The target is a carbohydrate-binding domain-containing protein from Bacteroidota, or possibly one domain of it. The site is a helical stretch mixing acidic and hydrophobic side chains, together with nearby strands and loops.

Target sequence: MKVHQILEGFSNPPLELISETLDLEIEPLKLDVVNWEDFPYHPEVTVQIAYNEEELFLQYQVSEQSVKAEVTKSNGRVWTDSCVEFFLSPDGNDEYYNFEMNCIGTALLGFRKKGDATVHASDEQITSIRRISSLGSSAFPELKKQTEWQITVAIPWQVFFKHNLKPASGTKMRGNFYKCGDELSVPHFVSWTKIKTEKPSFHNPEFFGGLELE

The starting design is a 68-residue minibinder with three helices: VYYYRRPGRERFREALRQFLENGGFERHLEKIEEVRASDLPIDEKAERINAIRRAFIEEVAEAAEASE

In silico complex, binder last:
């Protein structure tokens, strides 16, 4: 897919401006691939992605039958909550970052080669990733009610700590986008690209799709 | 909502710049912050914030079309 520039020349734009600019300029990408028959439920999920010289911008929009956010610690088990994810392989190989957030913006950022142990970003690096959710930032137990929410994110390119990324028009990367809720009442796993594994797993760089920066 | 398909990105960008300069975006942020600071249930906050954002997008789109 093509990833367009927005907010060229802005340094540290407000998250609300990022959100509105994404909604004005960027077509939402549907996350609707159900990879595993044992988990047929999928929420309505879209993602908008764009970038500028300093940051990668993401916005997820979710409508799901229940929501949960109990994890509050950086690099915690956010996949156990209502969770959205972005995995990025800057070199298009088997090394990748996993960025994961629950629906109150508690975030995890890791780096690994597939099969190896994850190296996590520091708390300072996580704090530099600005995030805001329409559900706020306070933990809550599972609310079993159809809920629409969105989360807007500005990821500094420099938080990809195993690389020195200076993205420009024509840069090609590989990645995938996900929605999950492993410990919600109805566990679910959806992706942008198809994943061909026996059991639910997002940690599969061979199934990543192409991302071309424009 | 896919406003980038109608009057084109440059017109939306110009209209949004005008809202940044005339205080319109600041007033938009104030509406959002009022909901965040309220005692509403979390799902109702999210619904109202989404409605405020949609209304602002419509204002920007109308301004972009009026400049034709």
């Amino acid at each position: 897919m093509k990833v367009h520039q927005i907010l060229e020349g802005f340094s540290n734009p407000p998250l609300e401006l990022i959100s509105e600019t994404l909604d004005l300029e960027i077509e939402p990408l549907k996350l609707d691939v159900v990879n595993w028959e044992d988990f047929p439920y999928h929420p309505e999920v879209t993602v908008q992605i764009a970038y500028n010289e300093e940051e990668l911008f993401l916005q997820y929009q979710v409508s799901e039958q229940s929501v949960k956010a109990e994890v509050t610690k950086s690099n915690g088990r956010v996949w156990t909550d209502s969770c959205v994810e972005f995995f990025l392989s800057p070199d298009g190989n088997d090394e990748y970052y996993n960025f994961e957030m629950n629906c109150i913006g508690t975030a995890l950022l890791g780096f690994r080669k597939k099969g190896d142990a994850t190296v996590h970003a520091s708390d300072e690096q996580i704090t530099s990733i600005r995030r805001i959710s329409s559900l706020g930032s306070s933990a809550f137990p599972e609310l079993k009610k159809q809920t629409e929410w969105q989360i807007t994110v500005a990821i500094p390119w420099q938080v990809f700590f195993k690389h020195n990324l200076k993205p420009a028009s024509g840069t090609k990367m590989r990645g995938n986008f996900y929605k999950c809720g492993d410990e919600l009442s109805v566990p679910h796993f959806v992706s942008w690209t198809k994943i061909k594994t026996e059991k639910p797993s997002f940690h599969n760089p061979e199934f990543f799709g192409g991302l071309e920066l424009e | 909502v896919y406003y980038y398909r109608r009057p084109g990105r440059e017109r939306f960008r110009e209209a949004l710049r005008q809202f940044l300069e005339n205080g319109g975006f600041e007033r938009h942020l104030e509406k959002i912050e009022e909901v965040r600071a309220s005692d509403l249930p979390i799902d109702e906050k999210a619904e109202r914030i989404n409605a405020i954002r949609r209304a602002f997008i419509e204002e920007v789109a109308e301004a972009a079309e009026a400049s034709e």

All structures here are computed, so read every effect on binding as a prediction rather than a measurement. Substituted positions belong to the binder, and the residues they touch belong to the target. Each mutant is built on and compared with the current lead, initially the starting design.

The first mutant combines R to Y at position 13 with R to T at position 53. R13 salt-bridges E8 and E25, while R53 hydrogen-bonds to S19 and Q150. The predicted effect on binding is unfavorable. Y13 reaches L7 and F10, T53 keeps only E20, and the binder shifts, losing the target's F140, L143 and K145. The new contacts apparently cannot replace the charged ones.

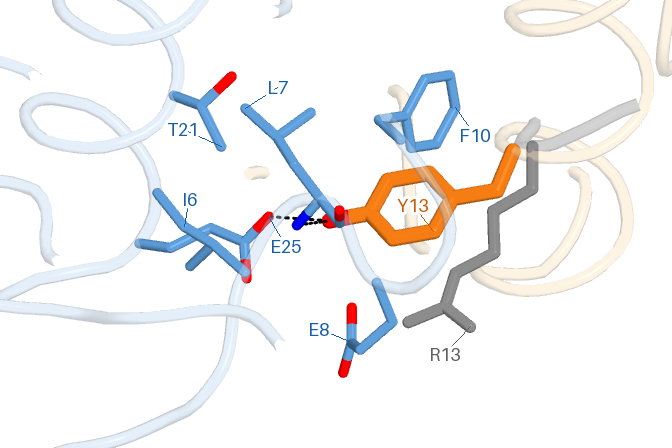
R to Y at position 13 near target L7, E8, F10 and E25, with the old binder overlaid on the new pose (old side chain gray, new orange, target blue). Only one of the repeated predictions is pictured each time, with dashes for its possible hydrogen bonds; a bond that most other predictions lack is treated as absent in the text.

Next come Y to V at position 4 and I to Q at position 57. Y4 grazes L24, and I57 rests against E20, D23 and L24. Bearing these substitutions, the binder is predicted to bind more strongly, and it becomes the current lead. V4 meets M1, Q57 stays against D23 and L24, and binder R6 gains a hydrogen bond to the target's D23 backbone. Glutamine may suit this acidic edge, but either substitution could be responsible.

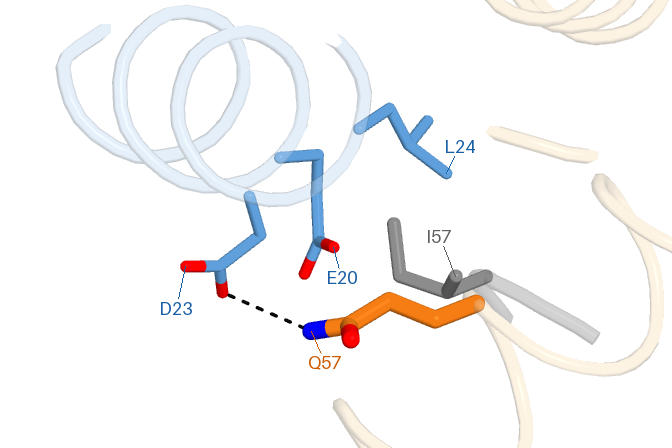
I to Q at position 57, beside target E20, D23 and L24.

Now take R to A at position 13 with R to K at position 36. R13 holds E8, E25 and the Q5 backbone, and R36 pairs with E16. With this pair, affinity will probably decrease. Both replacements only brush the target and lose their salt bridges, suggesting that reach matters as well as charge.

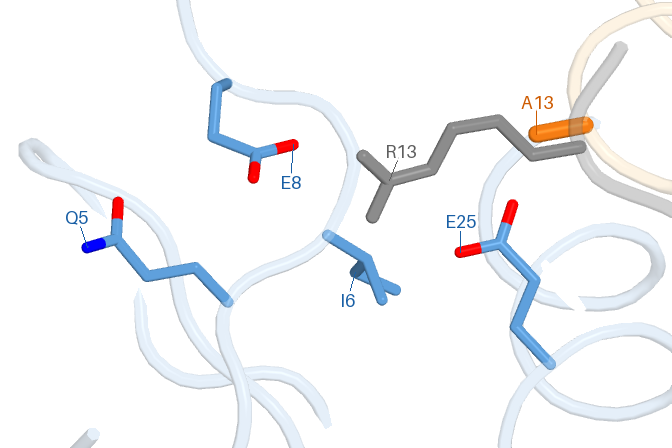
R to A at position 13, with target Q5, E8 and E25.

R to K at position 53 alters a residue that now bonds to S19, E20, D23 and Q150. Swap it in and the model gives a stronger binder, the new current lead. K53 keeps the S19 hydrogen bond and the salt bridges to E20 and D23, while binder I42 gains contact with L135. Lysine may fit this acidic cluster more comfortably, though the contacts alone don't explain the gain.

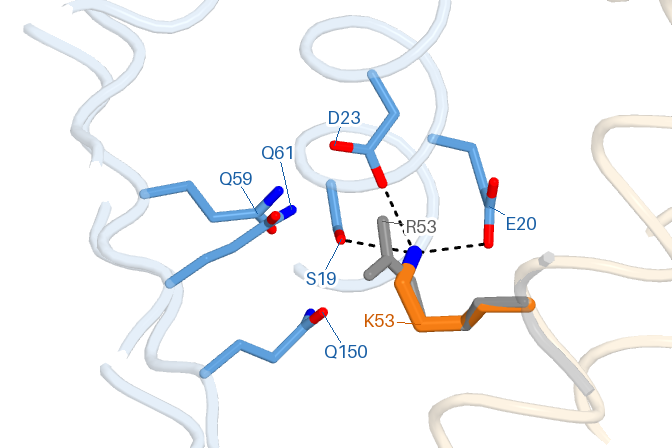
R to K at position 53, among target S19, E20, D23 and Q150.

Another mutant pairs V to H at position 4 with K to H at position 53. V4 now skims H4 and E27, and K53 bridges E20 and D23. According to the structural model, the pair decreases binding. The histidine at 4 bonds to the D23 and L24 backbone, but the mostly neutral H53 trades salt bridges for hydrogen bonds, which is plausibly the greater cost.

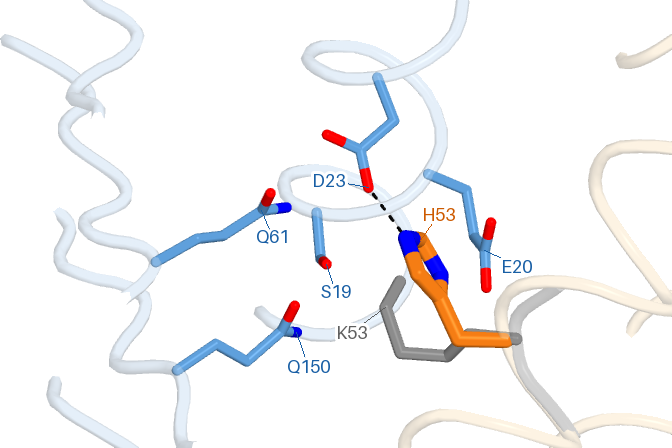
K to H at position 53, with target S19, E20 and D23.

Consider N in place of R9, that is, R to N at position 9. The arginine bonds to the Q5 backbone and pairs with E25. The computed effect on binding is unfavorable. N9 still touches E25 but makes neither bond, presumably because it is short and uncharged.

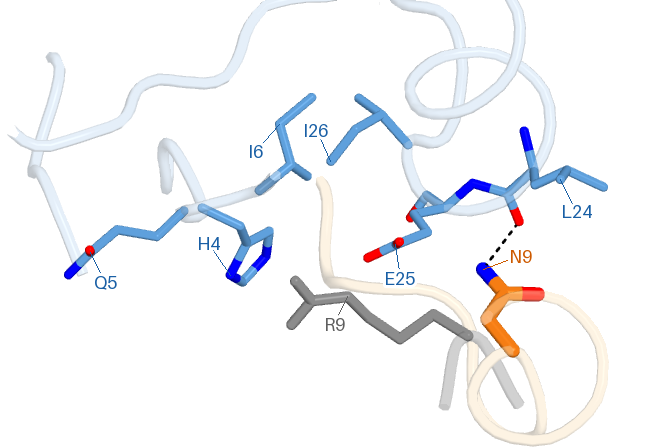
R to N at position 9, near target Q5 and E25.

R to L at position 5 comes with K to L at position 53. R5 leans on the target's H4, and K53 sits between E20 and D23. Carrying both, the binder is predicted to bind far less strongly. The model cannot place it reliably, so new contacts are unknown. A leucine facing those carboxylates is my suspect, but it is not tested alone.

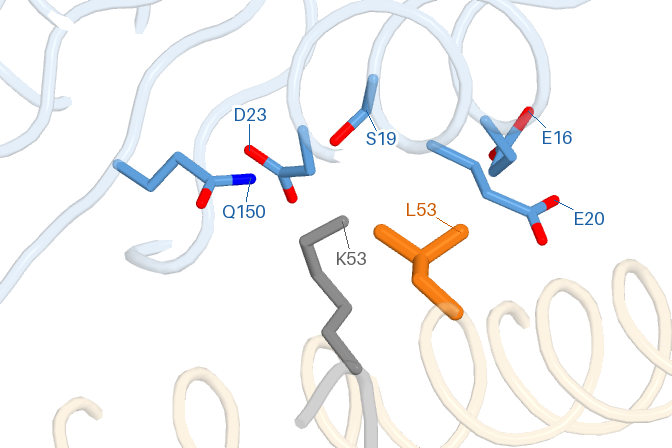
K to L at position 53, with target S19, E20 and D23.

Then there is R to L at position 9 with L to Q at position 16. R9 holds Q5 and E25, and L16 nestles against L17, T21 and L24. In this case affinity will probably fall sharply. L9 loses the arginine's bonds, Q16 hydrogen-bonds to T21 but leaves L17, and the pose shifts, separating binder R13 from E8. Losing both a charge pair and hydrophobic contact likely adds up.

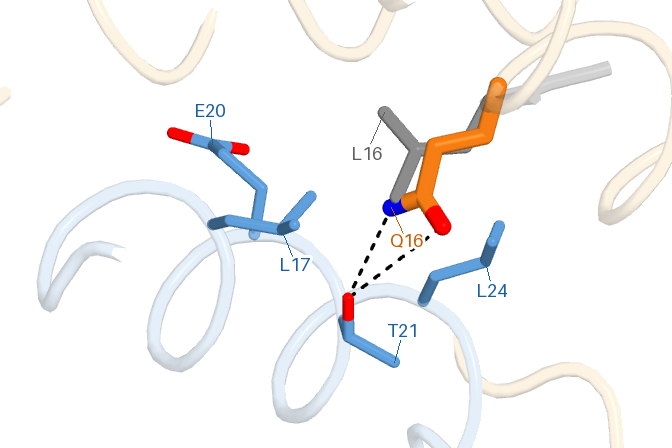
L to Q at position 16, near target L17, T21 and L24.

Y to R at position 3 replaces a loop residue in faint contact with K2 and H4. Make the swap and predicted binding ends up about like the current lead's, so it is not kept. R3 finds no lasting partner, suggesting that this position contributes little.

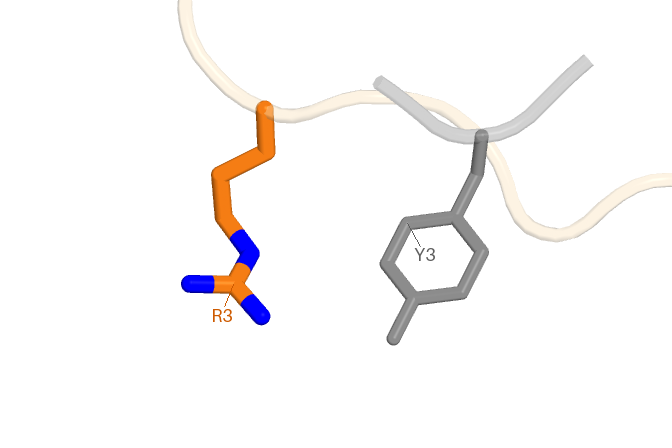
Y to R at position 3, with the old binder overlaid on the new pose and no target residue close enough to draw.

The next mutant has F to L at position 25 and K to M at position 45. F25 covers E16 and L17, while K45 just reaches S134. In the structural model, these greatly decrease binding. L25 keeps only L17, M45 remains marginal, and binder R9, F12 and L16 each lose some target contact. The aromatic ring may help seat the neighboring helix, though M45 could share the blame.

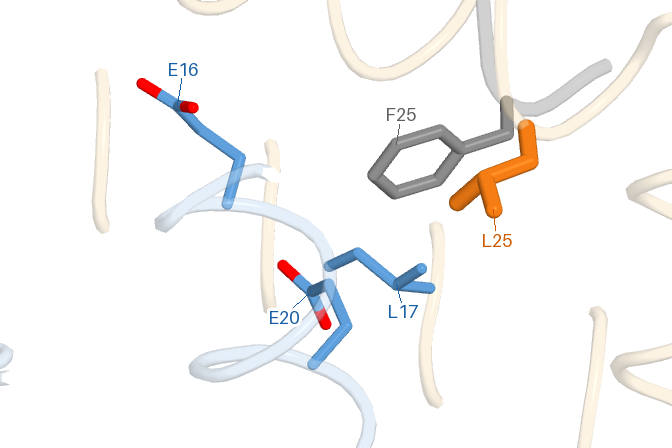
F to L at position 25, against target E16 and L17.

F to L at position 12 is paired with N to R at position 50. F12 lies against L24, and N50 grazes E148 and Q150. The predicted effect is favorable, making this the current lead. L12 keeps L24, while R50 salt-bridges E148 and bonds to its backbone. That added charge pair is the likelier reason, although neither substitution is isolated.

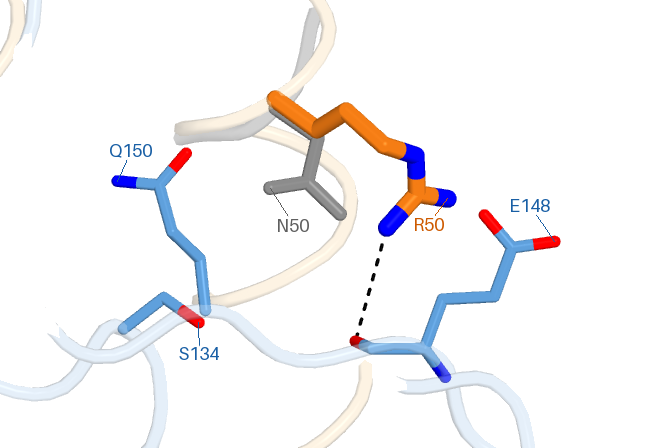
N to R at position 50, near target S134, E148 and Q150.

Now try I to L at position 32 with E to R at position 47, where neither old residue touches the target consistently. So substituted, the binder is expected to bind with roughly unchanged strength, and the current lead stands. L32 reaches E16, but R47 approaches the like-charged K145, so small gains and losses may cancel.

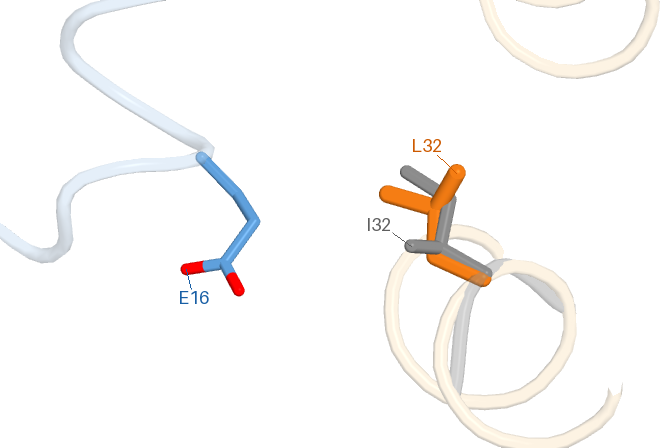
I to L at position 32, beside target E16.

V to A at position 60 trims a side chain resting on L24. With this substitution, affinity will probably drop steeply. A60 still touches L24, so the contacts hardly explain so large a loss. Valine's extra bulk may be needed to cover that leucine or brace the binder's helices.

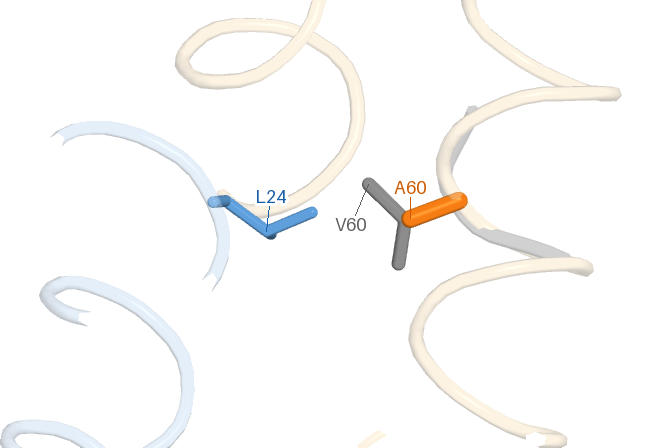
V to A at position 60, against target L24.

Y to D at position 2 joins E to R at position 47, again at residues without regular target partners. Put both in and the modeled binder ends up much like the current lead, which stays. Neither replacement engages the target, which probably explains the tolerance.

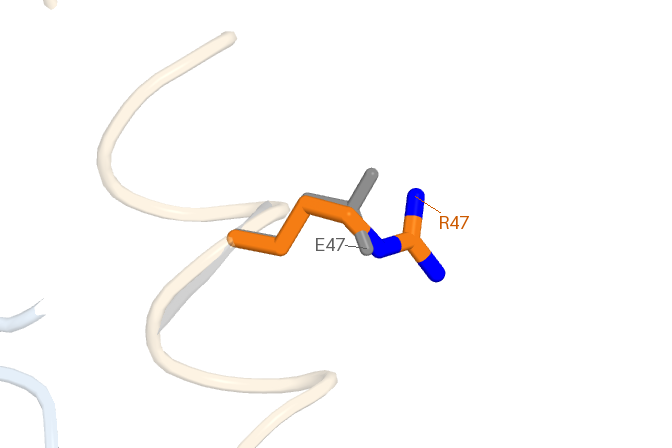
E to R at position 47, with no target residue close enough to draw.

I to M at position 42 changes a residue tucked against L135 and F140. According to the model, binding is essentially unaffected, and the substitution is not adopted. M42 keeps both partners and adds L143, so this patch seems to accept either hydrophobic shape.

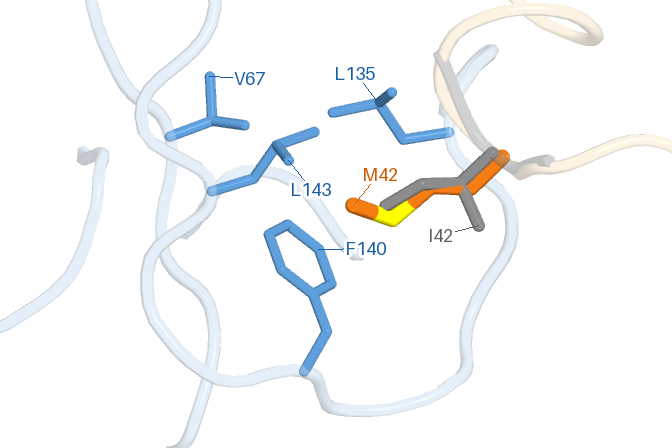
I to M at position 42, with target L135, F140 and L143.

Take L to I at position 12 with V to K at position 60, both residues that contact L24. The computed effect is strongly unfavorable. Both replacements still reach L24 and K60 salt-bridges E20, but binder L16 loses L24. Together with the alanine result, this suggests that valine's fit matters more than an extra charge pair, though I12 may also hurt.

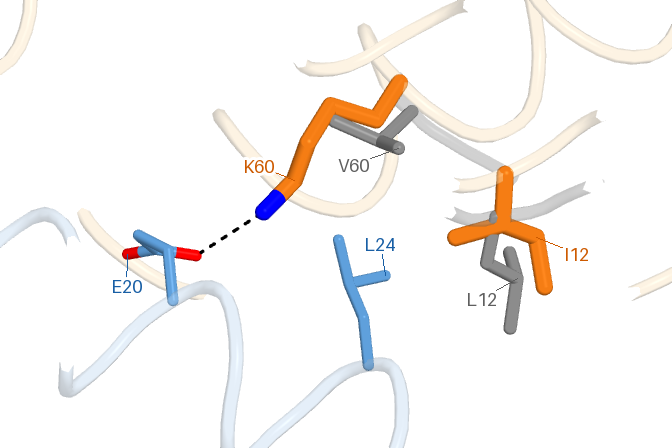
V to K at position 60 and L to I at position 12, with target E20 and L24.

R to K at position 5 concerns a loop residue that by now has no persistent target contact. Bearing it, the binder is predicted to bind about as strongly as the current lead, which is retained. K5 is likewise unengaged, so it probably changes little.

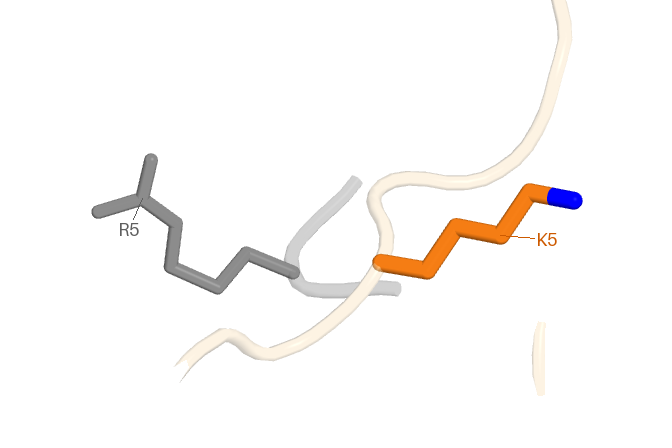
R to K at position 5, with no target residue close enough to draw.

The best design overall carries Y to V at 4, F to L at 12, N to R at 50, R to K at 53 and I to Q at 57. It is predicted to bind far better than the start, with a confidently modeled interface.

Final sequence: VYYVRRPGRERLREALRQFLENGGFERHLEKIEEVRASDLPIDEKAERIRAIKRAFQEEVAEAAEASE

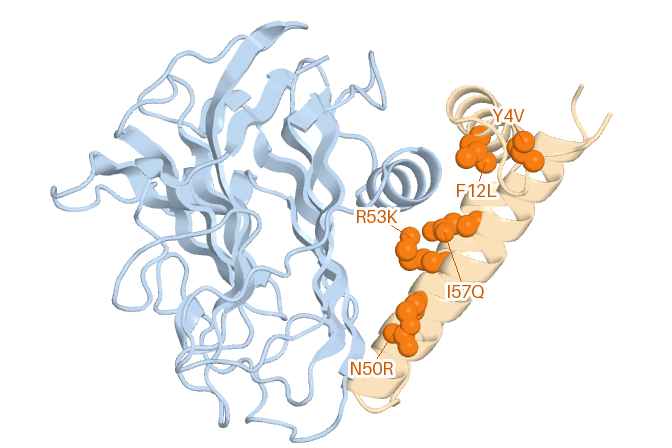
The whole final complex, target pale blue and binder pale orange, with side chains that differ from the start as orange spheres.

The predictions favor a hydrophobic center ringed by positive charge. Binder L12, L16, L20, F25 and V60 cover the target's L17 and L24, while isoleucine or methionine at 42 suits L135 and F140. Around them, this target appears to want long basic side chains: arginines at 9 and 13 for E25 and E8, at 36 for E16 and at 50 for E148, plus lysine at 53 for E20 and D23. Glutamine fits at 57, beside D23.

The models argue against neutral residues at 9, 13 or 53, and against shrinking or charging V60. Making L16 polar or trimming F25 also looks risky, though each is tested only alongside another substitution. Positions 2, 3 and 47 seem tolerant, but new charge there brings no predicted gain without a complementary partner.